A binder for this site on archaeal cytidylate kinase faces a mixed chemical problem: the surface is mostly helical, with nonpolar patches among acidic and basic side chains, and covering any charge costs it some of its water.

Target sequence: MLVAISGLPGSGTTTAGRLLADALGWEFQSSGELFRSMADARGVSLAEFGALAENDERIDRELDDRAVTLMRGGGGLVMEGRLAGWMAFRNAFGEARVWLESDAATRARRVADRDGGSASEQQATMAVRETSEAARYLDYYNIDIGSREPYTLLIDSGALAPDAIVARIRGAL

Starting nanobody: QLQLVESGGGLVQAGGSMRLSCAASRNISRSFVGWHRQAPGKQRELVAKIYRDSTYYADSVKGRFTISRDNTKNTVYLQMNSLKVEDTAVYYCAAVAPHDDDVYWGQGTQVTVSS

Folding the sequences together gives this model.
């Protein structure tokens, strides 16, 4: 059983994903946590592994291959990440593949509230990050991250509290 | 941590040229790198960006500015030609390293275009 949750930075994917996993009694996995576990398995620090990944695109591909392996595992899993929906879609996985929508201003405000700085500064930083990710995913996978094709459910996370988001996802399972 | 240091700014007459450099503390050959600028009282805006061989330019600088990269020196350049007074700003380099979700900013270099 799998639910994949994706969205742009600041869309609330991690919060909604953790709450959903708790409500279902399922495991939760994010791409960041998976990357950390890969570093641990190699006996290197996260910083050392990050530097290796900057010089070797095969590490990115391995991360995504490991995510697909977890999705295939058959246990209850909520997978959160930018590519989670796309990878689930391309492999015909997921009881639901969810995109959380939110406008840039709302996302910037959420990130500023969490991490500090002004909403304006966070909007500039987030725009750089989003553009970088889009370029990399197109380059590595021929994926247009802005396409909604993979998703079974689109949720306006700017309009809904996290528990309402979870209720919407559960209602579609 | 990735560190970025901008250099090459200064005073230039309108119509002149200037080249900015963004030197990175480690290999950025696969990093997304962008130049941004912030004029007094304005929001920081994207000027140009480079990822591998792909480039992008804001409409206000197309045809006048060129972004390029020298991977042997871990350096990204912004060649600025036909400078206008409205190009006056602090110019910042930004880079995104894979897998750490953080954007790294330099401290900025001032460009002043006089009439």
């Amino acid at each position: 059983m799998l639910v994949a949750i994706s969205g742009l930075p600041g869309s609330g994917t991690t919060t909604a994903g953790r709450l959903l996993a708790d409500a279902l009694g399922w495991e939760f996995q994010s791409s960041g946590e998976l990357f950390r576990s890969m570093a641990d398995a190699r006996g290197v620090s996260l910083a050392e592994f990050g530097a290796l990944a900057e010089n070797d695109e095969r590490i990115d591909r391995e991360l995504d291959d490991r995510a697909v392996t977890l999705m295939r595992g058959g246990g209850g899993l909520v997978m959160e990440g930018r590519l989670a929906g796309w990878m689930a879609f391309r492999n015909a996985f997921g009881e639901a593949r969810v995109w959380l929508e939110s406008d840039a201003a709302t996302r910037a405000r959420r990130v500023a509230d969490r991490d500090g700085g002004s909403a304006s500064e966070q909007q500039a930083t987030m725009a750089v990050r989003e553009t970088s990710e889009a370029a990399r995913y197109l380059d590595y996978y021929n994926i247009d991250i802005g396409s909604r094709e993979p998703y079974t459910l689109l949720i306006d996370s700017g309009a809904l509290a996290p528990d309402a988001i979870v209720a919407r996802i559960r209602g579609a399972l | 941590q990735l560190q970025l240091v901008e250099s090459g700014g200064g005073l230039v007459q309108a119509g002149g040229s200037m080249r900015l450099s963004c030197a990175a503390s480690r290999n950025i050959s696969r990093s997304f790198v962008g130049w941004h600028r912030q004029a007094p009282g304005k929001q920081r805006e994207l000027v140009a960006k480079i990822y591998r061989d792909s480039t992008y330019y804001a409409d206000s600088v197309k045809g006048r500015f060129t972004i390029s990269r020298d991977n042997t020196k871990n350096t990204v350049y912004l060649q600025m030609n036909s400078l206008k007074v409205e190009d006056t700003a602090v110019y910042y380099c930004a880079a995104v390293a894979p897998h750490d979700d953080d954007v790294y900013w330099g401290q900025g270099t001032q460009v002043t275009v006089s009439s």

None of these binders was made or assayed, so structures and outcomes alike are computed. Residues are numbered sequentially along each chain, without an antibody scheme. Every mutation is in the binder, and the starting design is the current lead until a candidate beats it.

The first candidate pairs Arg52Leu with Asp101Glu. In CDR2, Arg52 forms salt bridges with target Glu57 and Asp139; in CDR3, Asp101 makes a backbone hydrogen bond to target Arg129 and lies near Glu133. The variant's predicted grip loosens. No reliable pose emerges, but leucine cannot form salt bridges, a plausible cost.

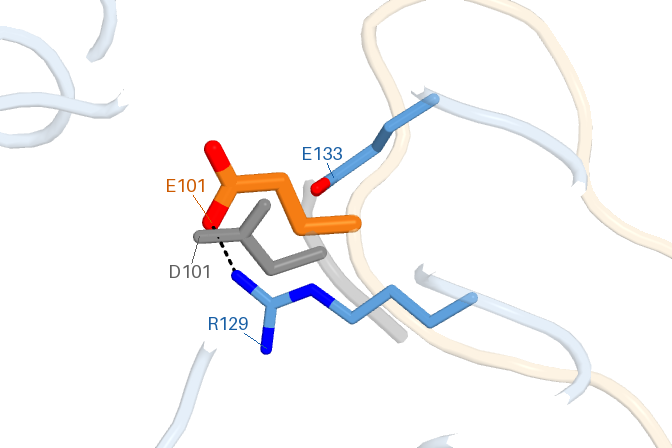
Asp101Glu beside target Arg129 and Glu133, with the old side chain gray, the new one orange and target residues blue. In every panel, a dashed line is a polar contact in that particular model; the text goes by what most predictions agree on, which may be fewer bonds.

Arg30Asn changes a CDR1 residue that lies along target Glu54 through Glu57 and hydrogen-bonds to the Glu54 backbone. Should it be made, recognition is expected to deteriorate. The new contacts are uncertain; asparagine may lack the reach and charge for this acidic stretch.

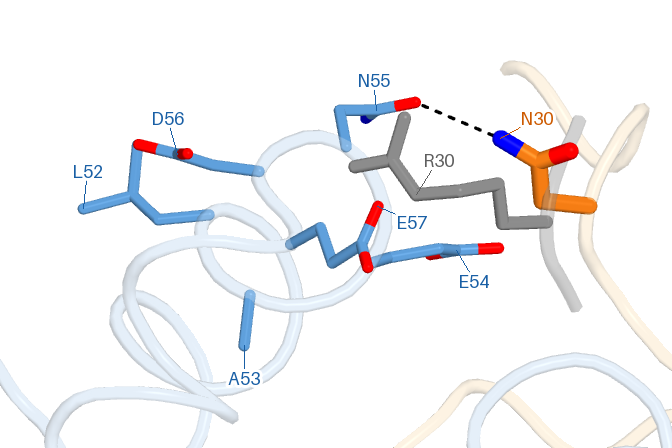
Arg30Asn beside target Leu52 through Glu57.

Arg30Tyr replaces the same arginine, while Val96Ile enlarges a CDR3 residue resting on target Val128 and Ser132. Modelled binding worsens. Without a dependable structure, lost charge and crowding both remain possible causes.

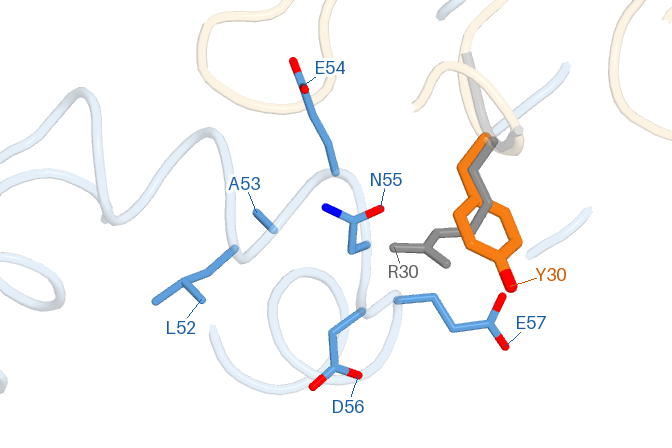
Arg30Tyr, overlaid on the lead's pose, beside target Leu52 through Glu57.

Pro98Asn and Asp100Thr alter CDR3 near target Glu54, which the proline touches and the aspartate approaches with a like charge. Here the pair raises predicted affinity and becomes the current lead. Asn98 makes a backbone hydrogen bond to target Glu54, while Thr100 has no lasting contact. Relief of repulsion, the new bond or both could be responsible.

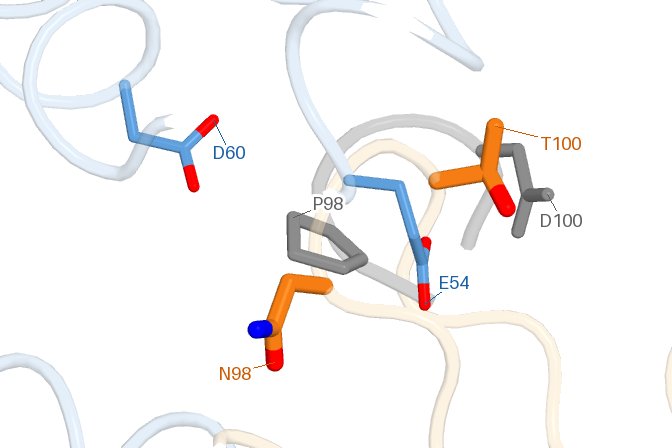
Pro98Asn and Asp100Thr beside target Glu54 and Asp60.

Next come Tyr51Asn and Val96Pro. In CDR2, Tyr51 covers target Ala135, Arg136 and Asp139, hydrogen-bonding to the last; Val96 meets target Ser132. Applied to the lead, they yield a far looser predicted binder, with no trustworthy pose. Losing the ring may empty the patch, and proline may distort CDR3.

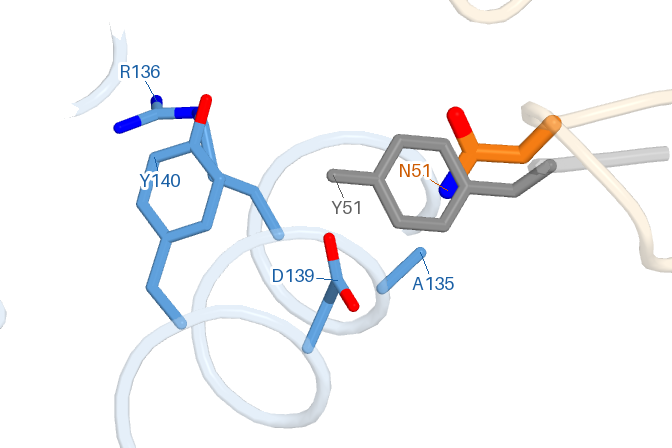
Tyr51Asn beside target Ala135, Arg136, Asp139 and Tyr140.

Phe32Leu changes a CDR1 ring lying against target Thr131 and Ser132, and Asp102Thr a CDR3 residue without a steady partner. The computed grip neither tightens nor loosens appreciably, so the lead stays. Leucine keeps both contacts and Thr102 remains unengaged, suggesting that position 32 need not be aromatic.

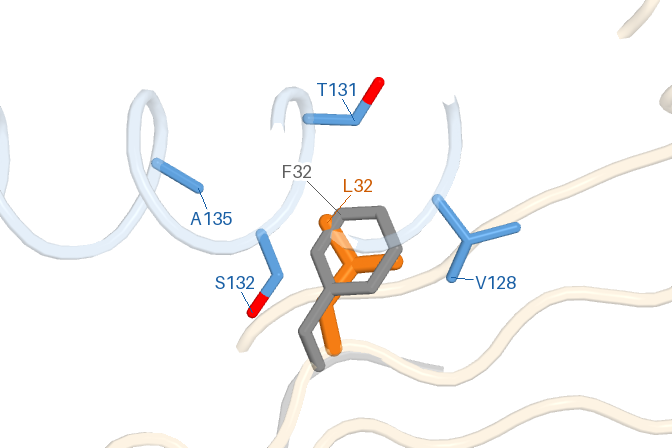
Phe32Leu beside target Val128, Thr131, Ser132 and Ala135.

Tyr51Met alone replaces the ring over target Ala135, Arg136 and Asp139. Should it be made, predicted recognition deteriorates. Methionine's placement is unresolved, but being nonpolar seems insufficient: it offers neither tyrosine's flat face nor its hydroxyl.

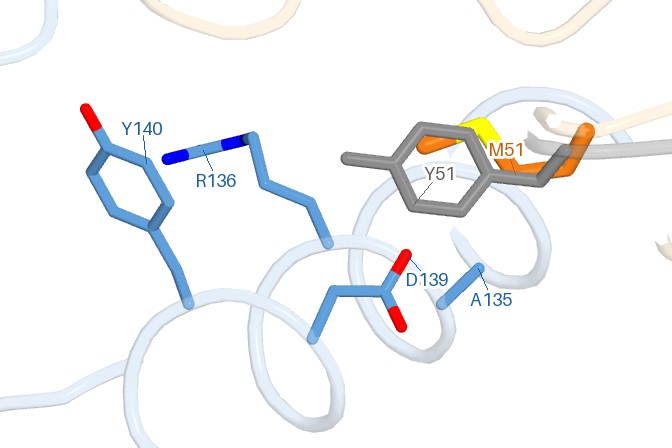
Tyr51Met beside target Ala135, Arg136, Asp139 and Tyr140.

Arg52Gln comes with Asp101Glu. In the lead, Arg52 pairs with target Glu57 and Asp139, while Asp101 touches target Arg129 and Glu133 and pairs with Arg136. Predicted binding worsens. Gln52 offers only a hydrogen bond to target Asp139, and Glu101 shifts its salt bridge to target Arg129. Either change could account for the loss.

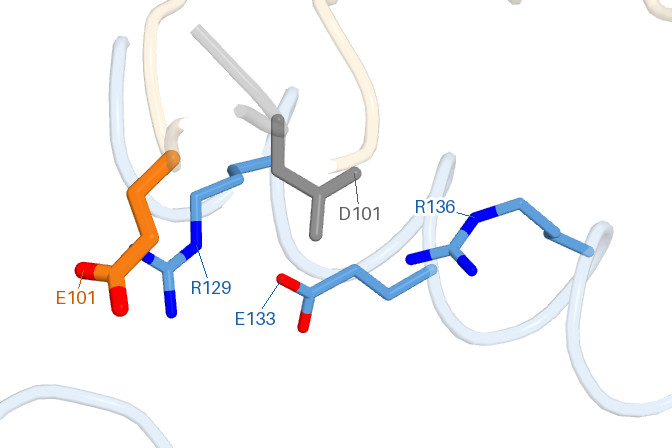
Asp101Glu beside target Arg129, Glu133 and Arg136.

Phe32Val shrinks the side chain on target Thr131 and Ser132, and Asn98Pro replaces the residue with a backbone hydrogen bond to target Glu54. Here's what they do: they lower predicted affinity. The pose is uncertain, but valine may fall short where leucine reaches, and proline has no backbone hydrogen to donate.

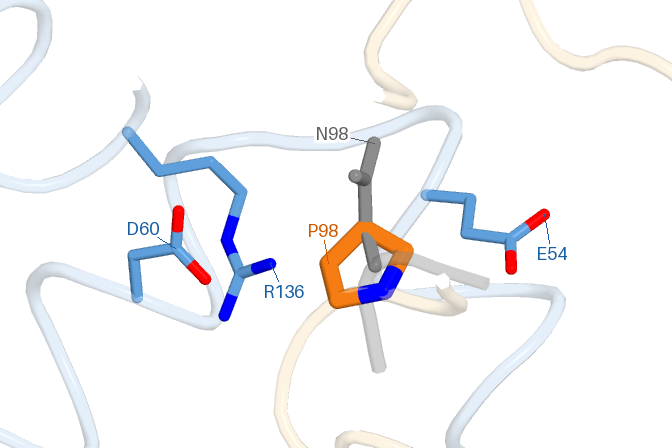
Asn98Pro beside target Glu54, Asp60 and Arg136.

Ala97Lys and His99Pro both fall in CDR3, where the alanine grazes target Glu54 and the histidine rests on target Phe35 and Ala53. Together they yield a far tighter predicted binder, now the current lead. Lys97 touches target Gly50 and forms a salt bridge with Glu54. Pro99 nestles against target Phe35, Asp60 and Leu63, with a backbone hydrogen bond to Arg136. Charge pairing may help, as may a compact ring that fills the patch and stiffens the loop.

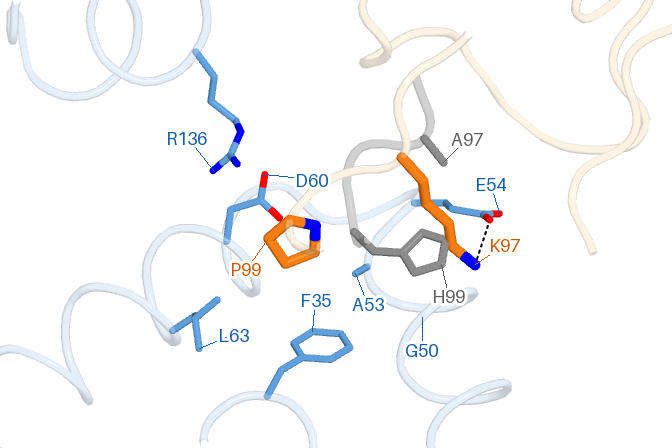
His99Pro and Ala97Lys beside target Phe35, Gly50, Glu54, Asp60, Leu63 and Arg136.

Val96Ser and Asp101Asn change the valine on target Ser132 and the aspartate paired with target Arg136. The modelled grip loosens sharply, leaving no reliable pose. Serine gives up nonpolar surface and asparagine gives up charge, but their effects cannot be separated.

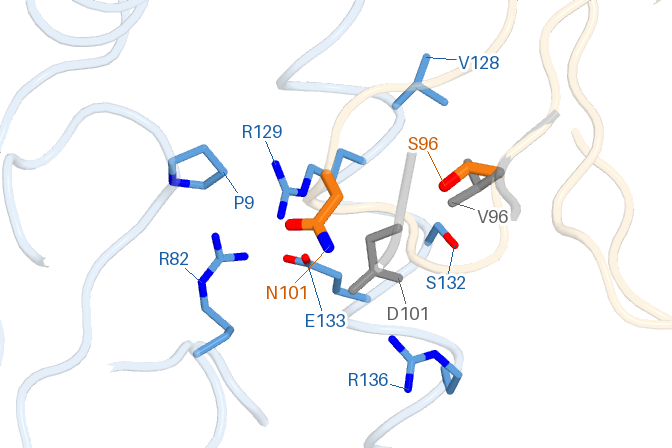
Asp101Asn and Val96Ser, overlaid on the lead's pose, beside target Val128, Arg129, Ser132, Glu133 and Arg136.

Tyr56Asp alters a CDR2 residue with no persistent target contact. With this mutation, recognition is predicted to improve, and the candidate becomes the current lead. The aspartate finds no partner either. Binder framework residue His36 gains contact with target Val128, but the contacts do not clearly explain the result.

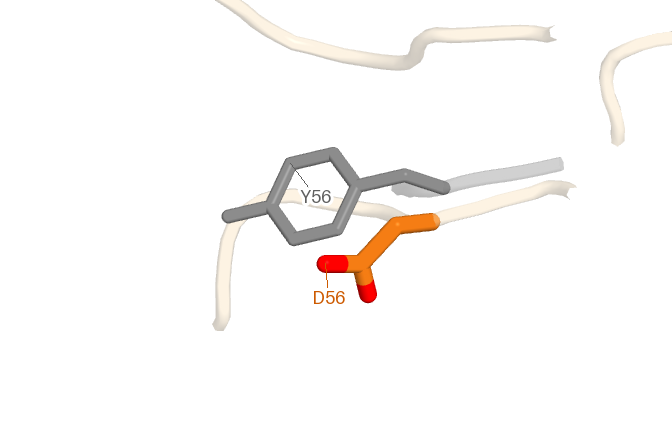
Tyr56Asp, with no target residue near enough to draw.

Asp53Glu lengthens an unengaged CDR2 residue, while Lys97Gly removes a side chain lying against target Glu54. Predicted binding roughly holds, and the lead is retained. Glu53 stays unengaged and Gly97 only brushes target Glu54, so the lysine appears dispensable in this setting.

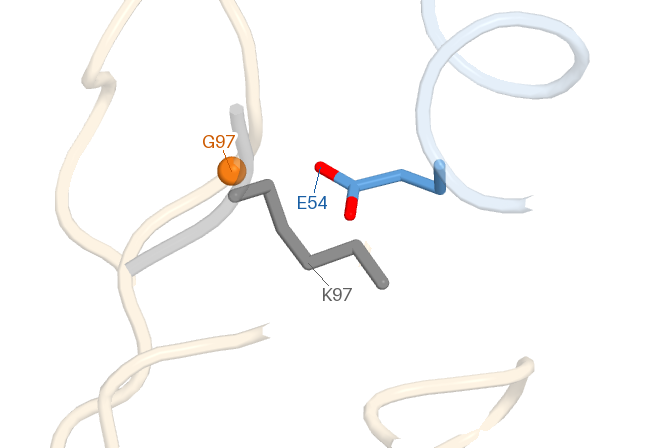
Lys97Gly beside target Glu54.

Arg30Tyr now appears alone, replacing an arginine that hydrogen-bonds to the backbones of target Ala53 and Glu54 and touches Glu57. Its effect is to lower computed affinity. Tyrosine touches only target Asn55, and binder Asn27 and Tyr51 lose their hydrogen bonds to the target. As with asparagine, the likely deficit is arginine's long, positively charged donor.

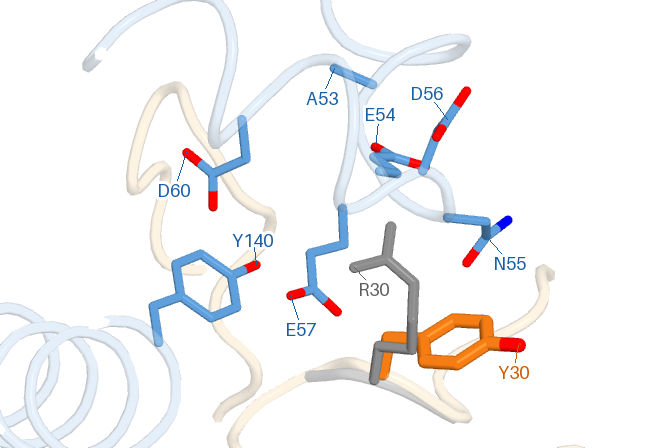
Arg30Tyr beside target Ala53 through Glu57, Asp60 and Tyr140.

Pro99His and Thr100Asp restore starting residues where proline contacts target Phe35, Ala53, Asp60 and Leu63, and threonine contacts Phe35. Applied to the lead, they yield a looser predicted binder. Histidine keeps only target Phe35 and Ala53, and aspartate has no stable partner. Poorer packing and added negative charge near an acidic surface are both plausible causes.

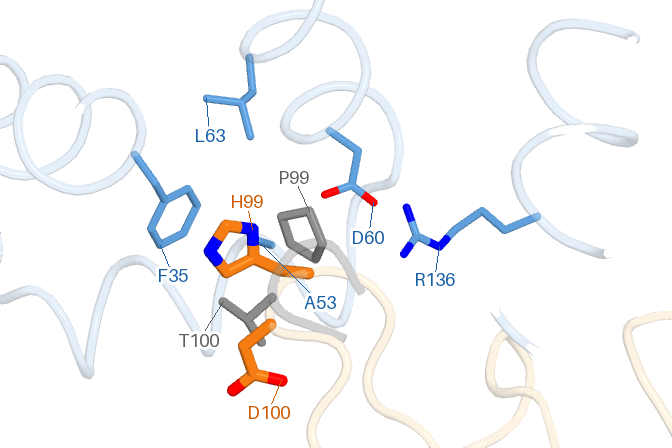
Pro99His and Thr100Asp beside target Phe35, Ala53, Asp60, Leu63 and Arg136.

The best design overall carries Tyr56Asp, Ala97Lys, Pro98Asn, His99Pro and Asp100Thr. Its interface is confidently modelled, and it is predicted to bind far better than the start.

Its sequence: QLQLVESGGGLVQAGGSMRLSCAASRNISRSFVGWHRQAPGKQRELVAKIYRDSTDYADSVKGRFTISRDNTKNTVYLQMNSLKVEDTAVYYCAAVKNPTDDVYWGQGTQVTVSS

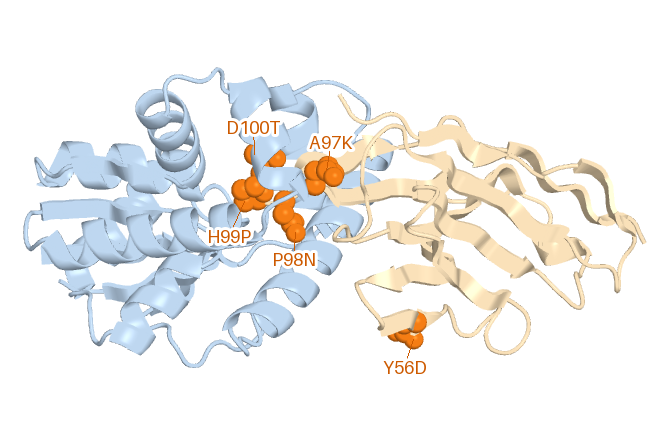
The final complex, with the target pale blue, the binder pale orange and side chains that differ from the start as orange spheres.

The predictions favor arginine at binder position 30, against the target's stretch from Ala53 to Glu57, and tyrosine at binder position 51, over target Ala135, Arg136 and Asp139. Single mutations support both, along with an unexplained preference for aspartate over tyrosine at binder position 56.

Paired mutations suggest the rest less firmly. The binder is expected to do best with Arg52 bridging target acids, Asp101 facing target Arg136, phenylalanine or leucine at 32, valine at 96, and Asn98, Pro99 and Thr100 placing the proline against target Phe35 and Leu63. Binder positions 53, 97 and 102 appear more tolerant. The predictions argue against removing the arginines at 30 and 52 or the ring at 51, and counsel caution about valine at 32, replacing Val96 or Asp101, and an acid at 100.